# Designing a minibinder for a Bacillaceae Mov34/MPN/PAD-1 family protein

Target sequence: MGIPRQWIFLPYGKRPPSPPHKGSLTVVNGTKKNNTERKTGRFVIKRSVYNAMIKDCIRCLPNEACGLLSGNGPIGDTLWILTNETHHPNRFHMSTEAIREAVFGMETIDEELSGIFHSHPSSPPFPSLRDIKKNPYTDIAYLIVSLHKGEINVGCFRMDDEKVIPLQLIVVEE

Starting binder: MTKYEELFEMMLSIIKKYHKKAKEKGTSPIKDVIEYFEEQLEEYKNIIDESEENKKDYNLLKKLIEELKKLL

Structure prediction before any mutation:
Amino acid sequence: MGIPRQWIFLPYGKRPPSPPHKGSLTVVNGTKKNNTERKTGRFVIKRSVYNAMIKDCIRCLPNEACGLLSGNGPIGDTLWILTNETHHPNRFHMSTEAIREAVFGMETIDEELSGIFHSHPSSPPFPSLRDIKKNPYTDIAYLIVSLHKGEINVGCFRMDDEKVIPLQLIVVEE
Amino acid sequence: MTKYEELFEMMLSIIKKYHKKAKEKGTSPIKDVIEYFEEQLEEYKNIIDESEENKKDYNLLKKLIEELKKLL
Repeated sequence: MGIPRQWIFLPYGKRPPSPPHKGSLTVVNGTKKNNTERKTGRFVIKRSVYNAMIKDCIRCLPNEACGLLSGNGPIGDTLWILTNETHHPNRFHMSTEAIREAVFGMETIDEELSGIFHSHPSSPPFPSLRDIKKNPYTDIAYLIVSLHKGEINVGCFRMDDEKVIPLQLIVVEE
Repeated sequence: MTKYEELFEMMLSIIKKYHKKAKEKGTSPIKDVIEYFEEQLEEYKNIIDESEENKKDYNLLKKLIEELKKLL
């Protein structure tokens, strides 16, 4: 439970996939839609989705947790928990196959990728310079869940072409 | 202002807002934030000569840490 989790997808086509049900992907869906998305510079997340994200970040200690969020617009209606494939304490990596499976899952519930999250078990809720410079997810929210010193702080950003733009994270009740 | 100056100012602004909010809650995270960026600076030392971009990144982190230390 506190031991680092490492899951490696096998190469495509070598055996039948069973990964959505076997732990490479865990889905938490808050089904209520929210219309607060009309405001610029915000990301809206359902309370149940937010709580599940925090719980997963705690469960993965001492390692970084990571995963995806989906919804319609800048909203986190569904949580997609993925395996952190990295061996480094300050890095995360999600396999291309796991991301592809999650995106297919999003499509089956008429949602689109809206956010990415990862945890900082012992660091502040800011992206590293490397995260900013190497971020391939320029059109979605980037959430950083800090668990530093037992305190939960979540930073929310959009990172675009070496810019970091803070977003207001709005947690809504269902 | 240059692209790097803009990134520097954005990062500094975000950190200062975080610091201000933390102080309102009775915490003072600035030493931890400085340490976080110092760890990143150390990683860049190993690759500073690989490109002009890495050299600029290293210098950005160094300048950021210097400014954050003024908040101690």

All structures and binding effects described here are computed predictions, not measurements.

## Design 1

Problem: In the binder, Lys3 forms a salt bridge with target Asp161, Leu7 touches target Ile132, Ile14 rests against target Phe126, Phe157, Val164 and Pro166, and Asp32 pairs with target His148 and Lys149. What happens with Lys3 to Val, Leu7 to Lys, Ile14 to Val and Asp32 to His?

Solution: The set is expected to hurt badly, and no reliable complex emerges. Lost charge pairs and weaker hydrophobic packing could both contribute. The starting binder remains the parent.

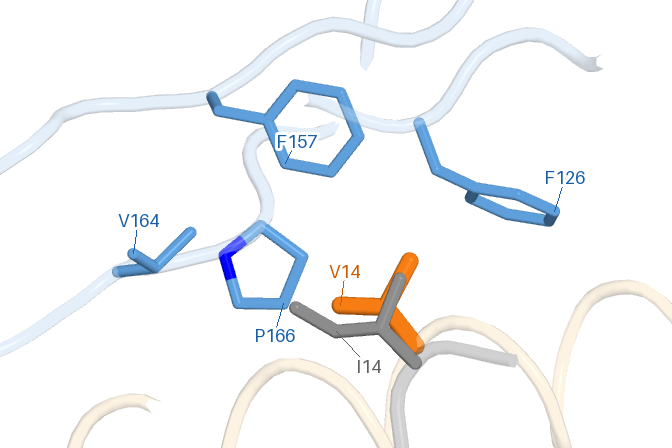
Ile14 to Val near target Phe126, Phe157, Val164 and Pro166, with the old side chain gray, the new one orange and target residues blue. The close-ups each come from a single predicted structure, whose polar contacts are dashed; only those that persist from model to model count as bonds in the text.

## Design 2

Problem: Tyr4, in the binder's first helix, hydrogen-bonds to target Lys133. How does Tyr4 to Asp fare?

Solution: This mutation is expected to help, and the design becomes the parent. Asp4 forms a salt bridge with Lys133, while binder Glu53 loses its own. The new charge pair apparently outweighs that loss and the nearness of the target's negative Glu162.

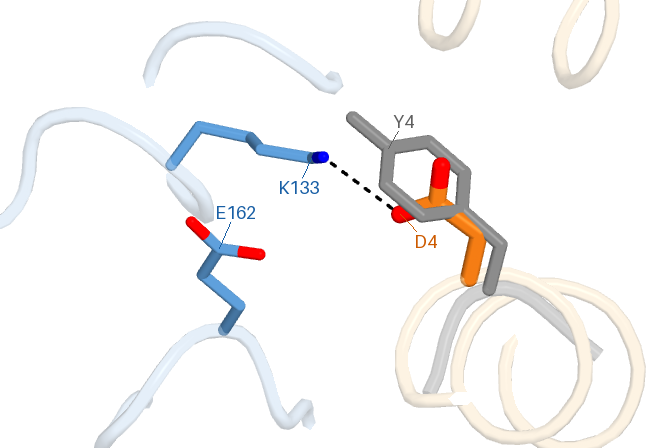
Tyr4 to Asp beside target Lys133 and Glu162.

## Design 3

Problem: Tyr36, in the binder's second helix, lies against target His120, Ser123, Pro124 and Phe126 and hydrogen-bonds to the backbone of Phe126 and Ser128. What does Tyr36 to Ser do?

Solution: It is expected to hurt greatly. Serine retains only the Pro124 contact, probably leaving space along this target loop that nothing else in this design fills.

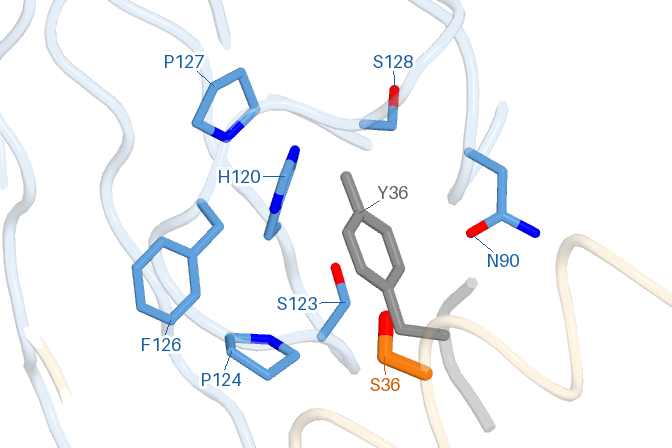
Tyr36 to Ser near target His120, Ser123, Pro124, Phe126 and Ser128.

## Design 4

Problem: Binder Glu6 grazes target Lys163, Ile15 touches target Phe126, and Tyr36 lines the loop around that phenylalanine. What follows from Glu6 to Lys, Ile15 to Met and Tyr36 to Trp?

Solution: Together they are expected to hurt substantially. Lys6 has no lasting contact, and Met15 still meets Phe126. Trp36 covers the loop but lacks tyrosine's backbone hydrogen bonds, and binder Tyr18 and Val33 lose touch with Phe126. Disturbed packing there may matter, though no mutation is isolated.

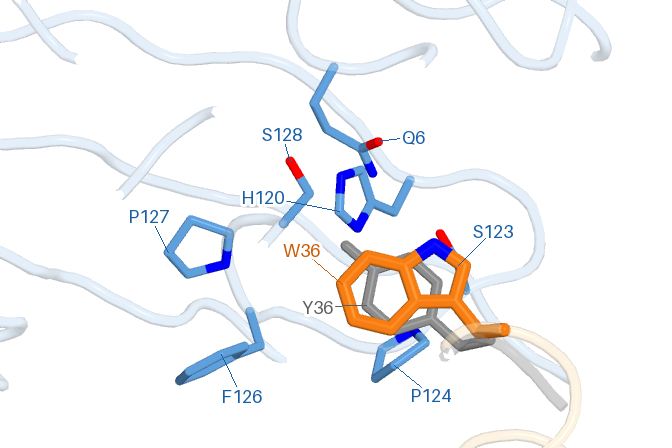
Tyr36 to Trp near target His120, Pro124, Phe126, Pro127 and Ser128.

## Design 5

Problem: Binder Leu7 contacts target Ile132, Ile14 and Tyr36 both meet target Phe126, and Gln40 touches target Ser128 and hydrogen-bonds to the Leu129 backbone. Do Leu7 to Phe, Ile14 to Phe, Tyr36 to Phe and Gln40 to Glu improve on the parent?

Solution: They are expected to hurt severely, leaving the binder's placement uncertain. The added rings may crowd the first helix, while the other mutations remove hydrogen-bond donors.

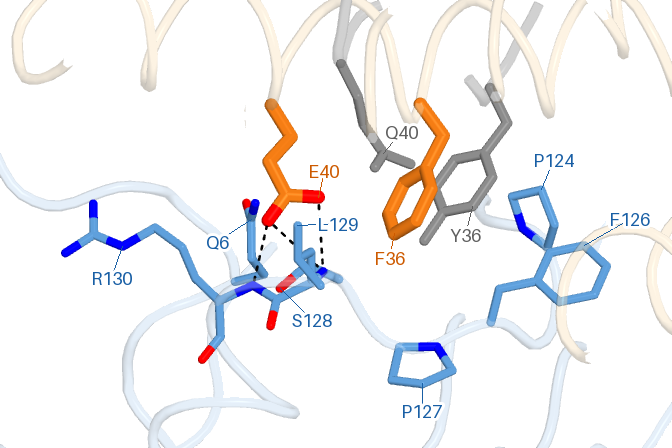
Tyr36 to Phe and Gln40 to Glu near target Phe126, Ser128 and Leu129.

## Design 6

Problem: Along the binder's second helix, Asp32 engages target His148 and Lys149, Val33 touches target Pro124 and Phe126, and Gln40 reaches target Ser128 and Leu129. What comes of Asp32 to His, Val33 to Ile and Gln40 to Trp?

Solution: Here the mutations are expected to hurt heavily, with no dependable binding arrangement. Histidine cannot supply the negative charge facing Lys149, and tryptophan may fit poorly in glutamine's place, but these effects cannot be separated.

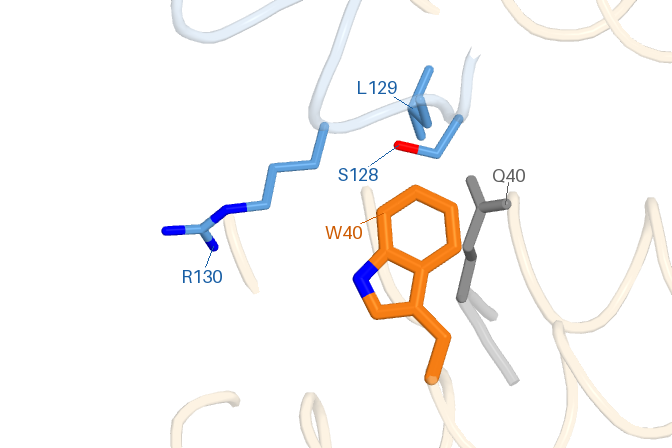
Gln40 to Trp beside target Ser128, Leu129 and Arg130.

## Design 7

Problem: Binder Met10 and Ile14 share target Val164, and Met10 also touches target Lys163. Asp32 and Gln40 bond to target Lys149 and Leu129, respectively. How do Met10 to Val, Ile14 to Val, Asp32 to Lys and Gln40 to Lys compare with the parent?

Solution: This group is expected to hurt sharply and yields no trustworthy complex. The valines may be too short, and Lys32 would put a positive charge opposite Lys149.

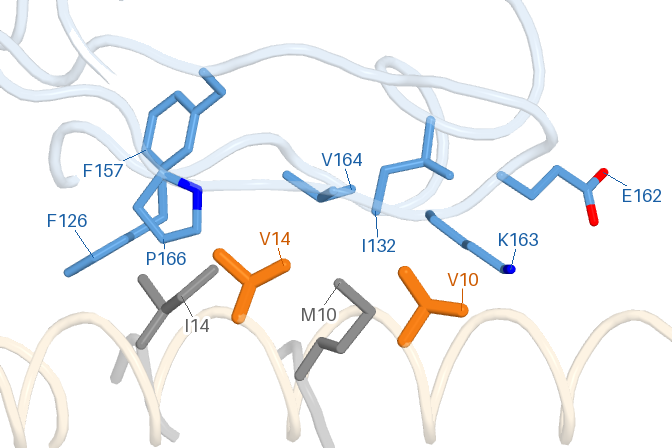
Ile14 to Val and Met10 to Val near target Phe126, Phe157, Lys163, Val164 and Pro166.

## Design 8

Problem: Binder Ile14 occupies the hydrophobic patch formed by target Phe126, Phe157, Val164 and Pro166. What does Ile14 to Phe do alone?

Solution: The swap is expected to hurt a great deal. Phe14 touches both target phenylalanines but loses Val164 and Pro166. Binder Met10 and Met11 now meet Phe126, while Ile15 and Tyr18 no longer do. The ring seems to fit poorly enough to shift its neighbors.

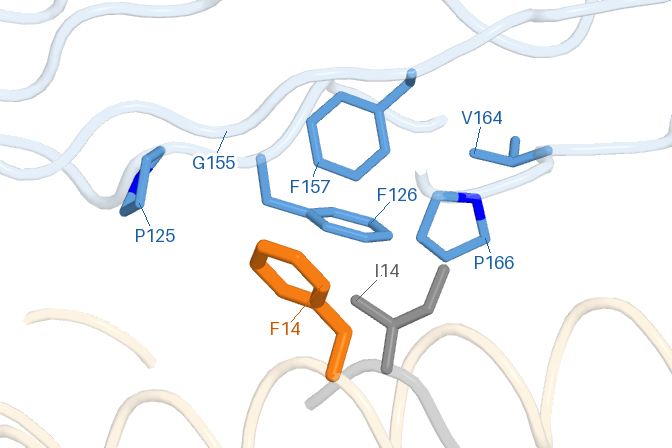
Ile14 to Phe among target Phe126, Phe157, Val164 and Pro166.

## Design 9

Problem: Binder Met11 rests on target Ile132, Ile15 touches target Phe126, and Glu43 brushes target Arg130. What is the effect of Met11 to Val, Ile15 to Glu and Glu43 to Asn?

Solution: The trio is expected to hurt considerably, and the binder finds no convincing position. A charge beside the nonpolar Phe126 ring is one plausible cause, and a shorter reach toward Ile132 is another.

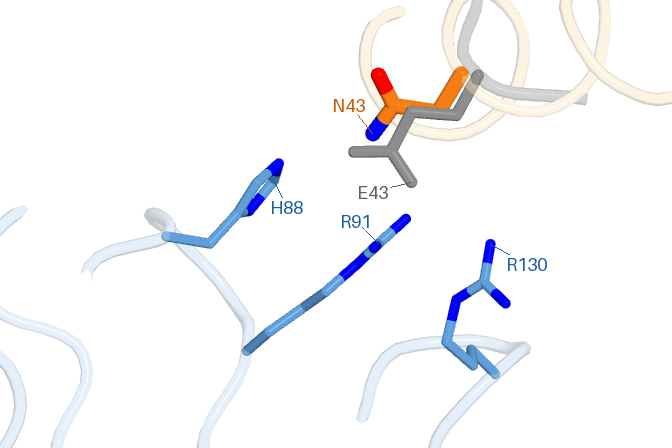
Glu43 to Asn, overlaid on the parent's pose, near target His88, Arg91 and Arg130.

## Design 10

Problem: Leu61, in the binder's third helix, sits against target Leu129. How does Leu61 to Phe fare?

Solution: Even alone, it is expected to hurt badly, leaving no reliable complex. Both side chains are hydrophobic, so the ring's size or shape is the likely difficulty.

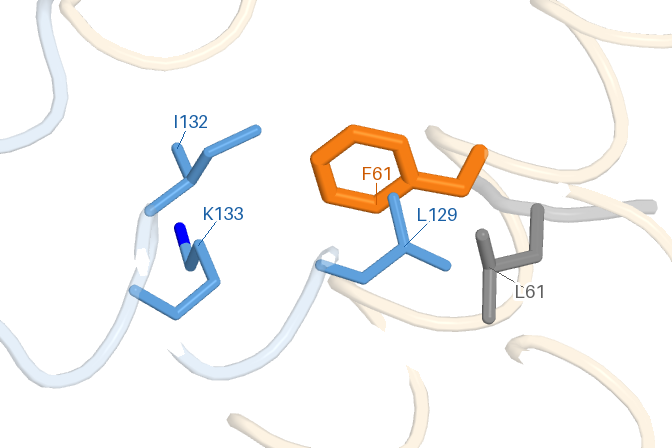
Leu61 to Phe near target Leu129, Ile132 and Lys133.

## Design 11

Problem: Binder Asp4 pairs with target Lys133, Met11 touches target Ile132, and Tyr18 and Tyr36 both contact the target's Phe126 loop. What happens with Asp4 to Ser, Met11 to Asp, Tyr18 to Ala and Tyr36 to Arg?

Solution: These mutations are expected to hurt severely, and the modelled placement is unreliable. They remove a salt bridge and put charges where uncharged side chains packed, so several causes are possible.

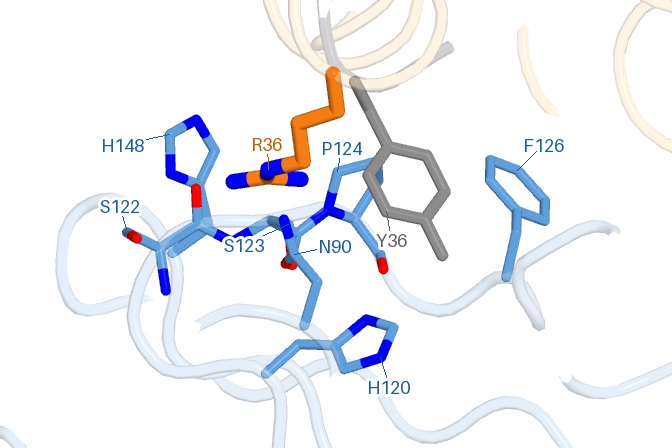
Tyr36 to Arg, overlaid on the parent's pose, near target His120, Ser123, Pro124 and Phe126.

## Design 12

Problem: Binder Met10 touches target Lys163 and Val164, Val33 meets target Pro124 and Phe126, and Tyr36 packs and hydrogen-bonds along the same loop. What results from Met10 to Gln, Val33 to Phe and Tyr36 to Ser?

Solution: The combination is expected to help and becomes the parent. Gln10 hydrogen-bonds to the Val164 backbone, Phe33 keeps valine's partners, and Ser36 only skims the loop. Binder Met11 and Phe37 gain contact with Phe126, while Tyr18 trades its packing for a hydrogen bond to the target's Pro125 backbone.

Ser36 alone was strongly unfavorable, so its effect evidently depends on context. Phe33 may make up for the missing ring, although Gln10 could also account for the gain.

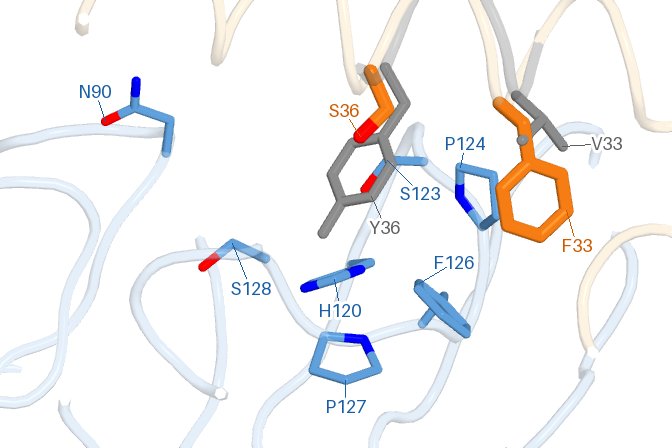
Tyr36 to Ser and Val33 to Phe near target Ser123, Pro124 and Phe126.

## Design 13

Problem: Binder Tyr18 hydrogen-bonds to the target's Pro125 backbone, Glu39 grazes target Asn90, and Phe8 and Pro29 have no lasting target contact. What do Phe8 to Leu, Tyr18 to Met, Pro29 to Ile and Glu39 to Gly bring?

Solution: They are expected to help, and all four pass into the new parent. Met18 lies against Pro125, whose nonpolar ring may suit a flexible hydrophobic partner. The other three make no steady target contact, so the interface does not clearly explain the gain.

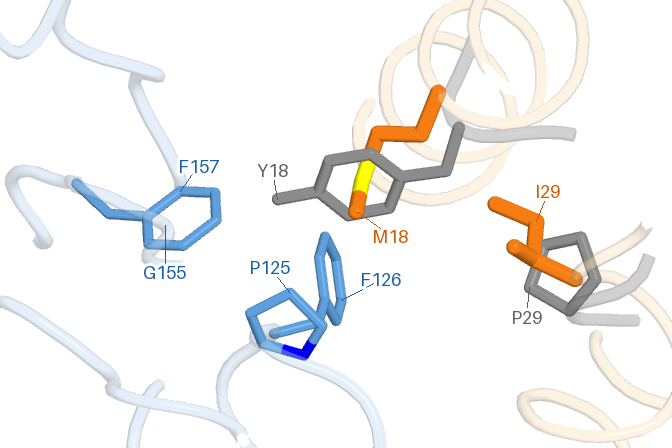
Tyr18 to Met and Pro29 to Ile, with target Pro125, Phe126 and Phe157.

## Design 14

Problem: Binder Lys3 forms a salt bridge with target Asp161. What does Lys3 to Arg do?

Solution: It is expected to make little difference, so the parent keeps lysine. Arginine forms the same bridge, suggesting that either positive side chain serves.

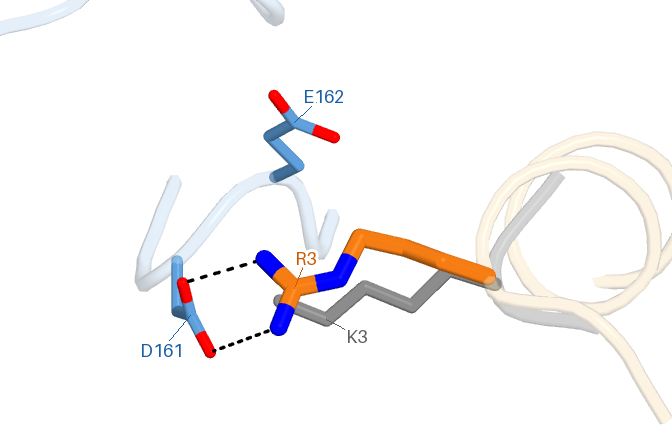
Lys3 to Arg beside target Asp161 and Glu162.

## Design 15

Problem: Binder Ile15 touches target Phe126. How does Ile15 to Phe compare?

Solution: This mutation is expected to hurt and is not kept. Phe15 still meets Phe126, so the contacts leave the decline unexplained.

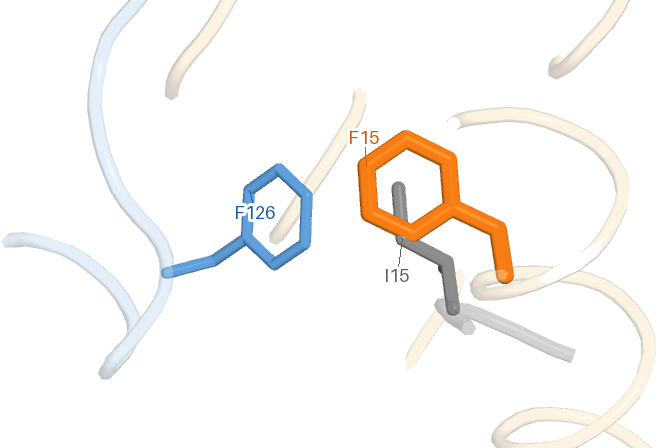
Ile15 to Phe beside target Phe126.

## What the predictions favor

Design 13 is the best overall, with a confidently modelled interface and much better predicted binding than the start. It carries the mutations of designs 2, 12 and 13.

Final binder: MTKDEELLEQMLSIIKKMHKKAKEKGTSIIKDFIESFEGQLEEYKNIIDESEENKKDYNLLKKLIEELKKLL

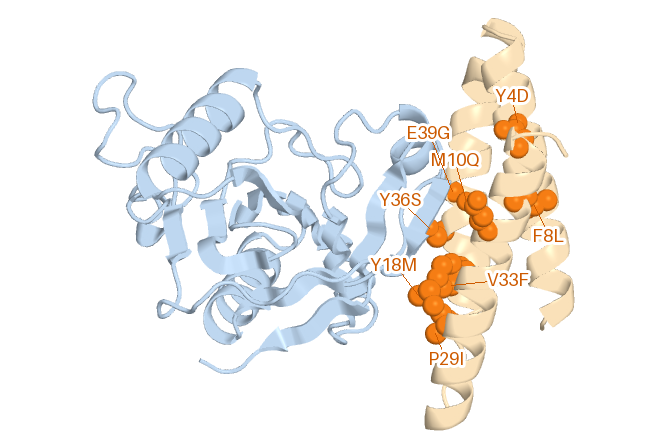
The final complex, with the target pale blue, the binder pale orange and side chains that differ from the start shown as orange spheres.

The predictions favor a close hydrophobic fit around target Phe126, supplied by binder Met11, Ile14, Ile15, Phe33 and Phe37, with Met18 on neighboring Pro125. Binder Leu7 and Met11 cover target Ile132, while Leu60 and Leu61 cover target Leu129.

Around this core, the favored binder has a positive residue at position 3 for target Asp161, aspartates at 4 and 57 for target Lys133, and Asp32 for target His148 and Lys149. Gln10 and Gln40 hydrogen-bond to the target backbone at Val164 and Leu129. Many of these residues were never changed alone, so their individual importance is inferred.

The predictions argue against phenylalanine at binder positions 14, 15 and 61, and against shrinking Tyr36 without accompanying mutations. Less directly, they discourage putting charges into the hydrophobic contacts or replacing Asp32 and Gln40.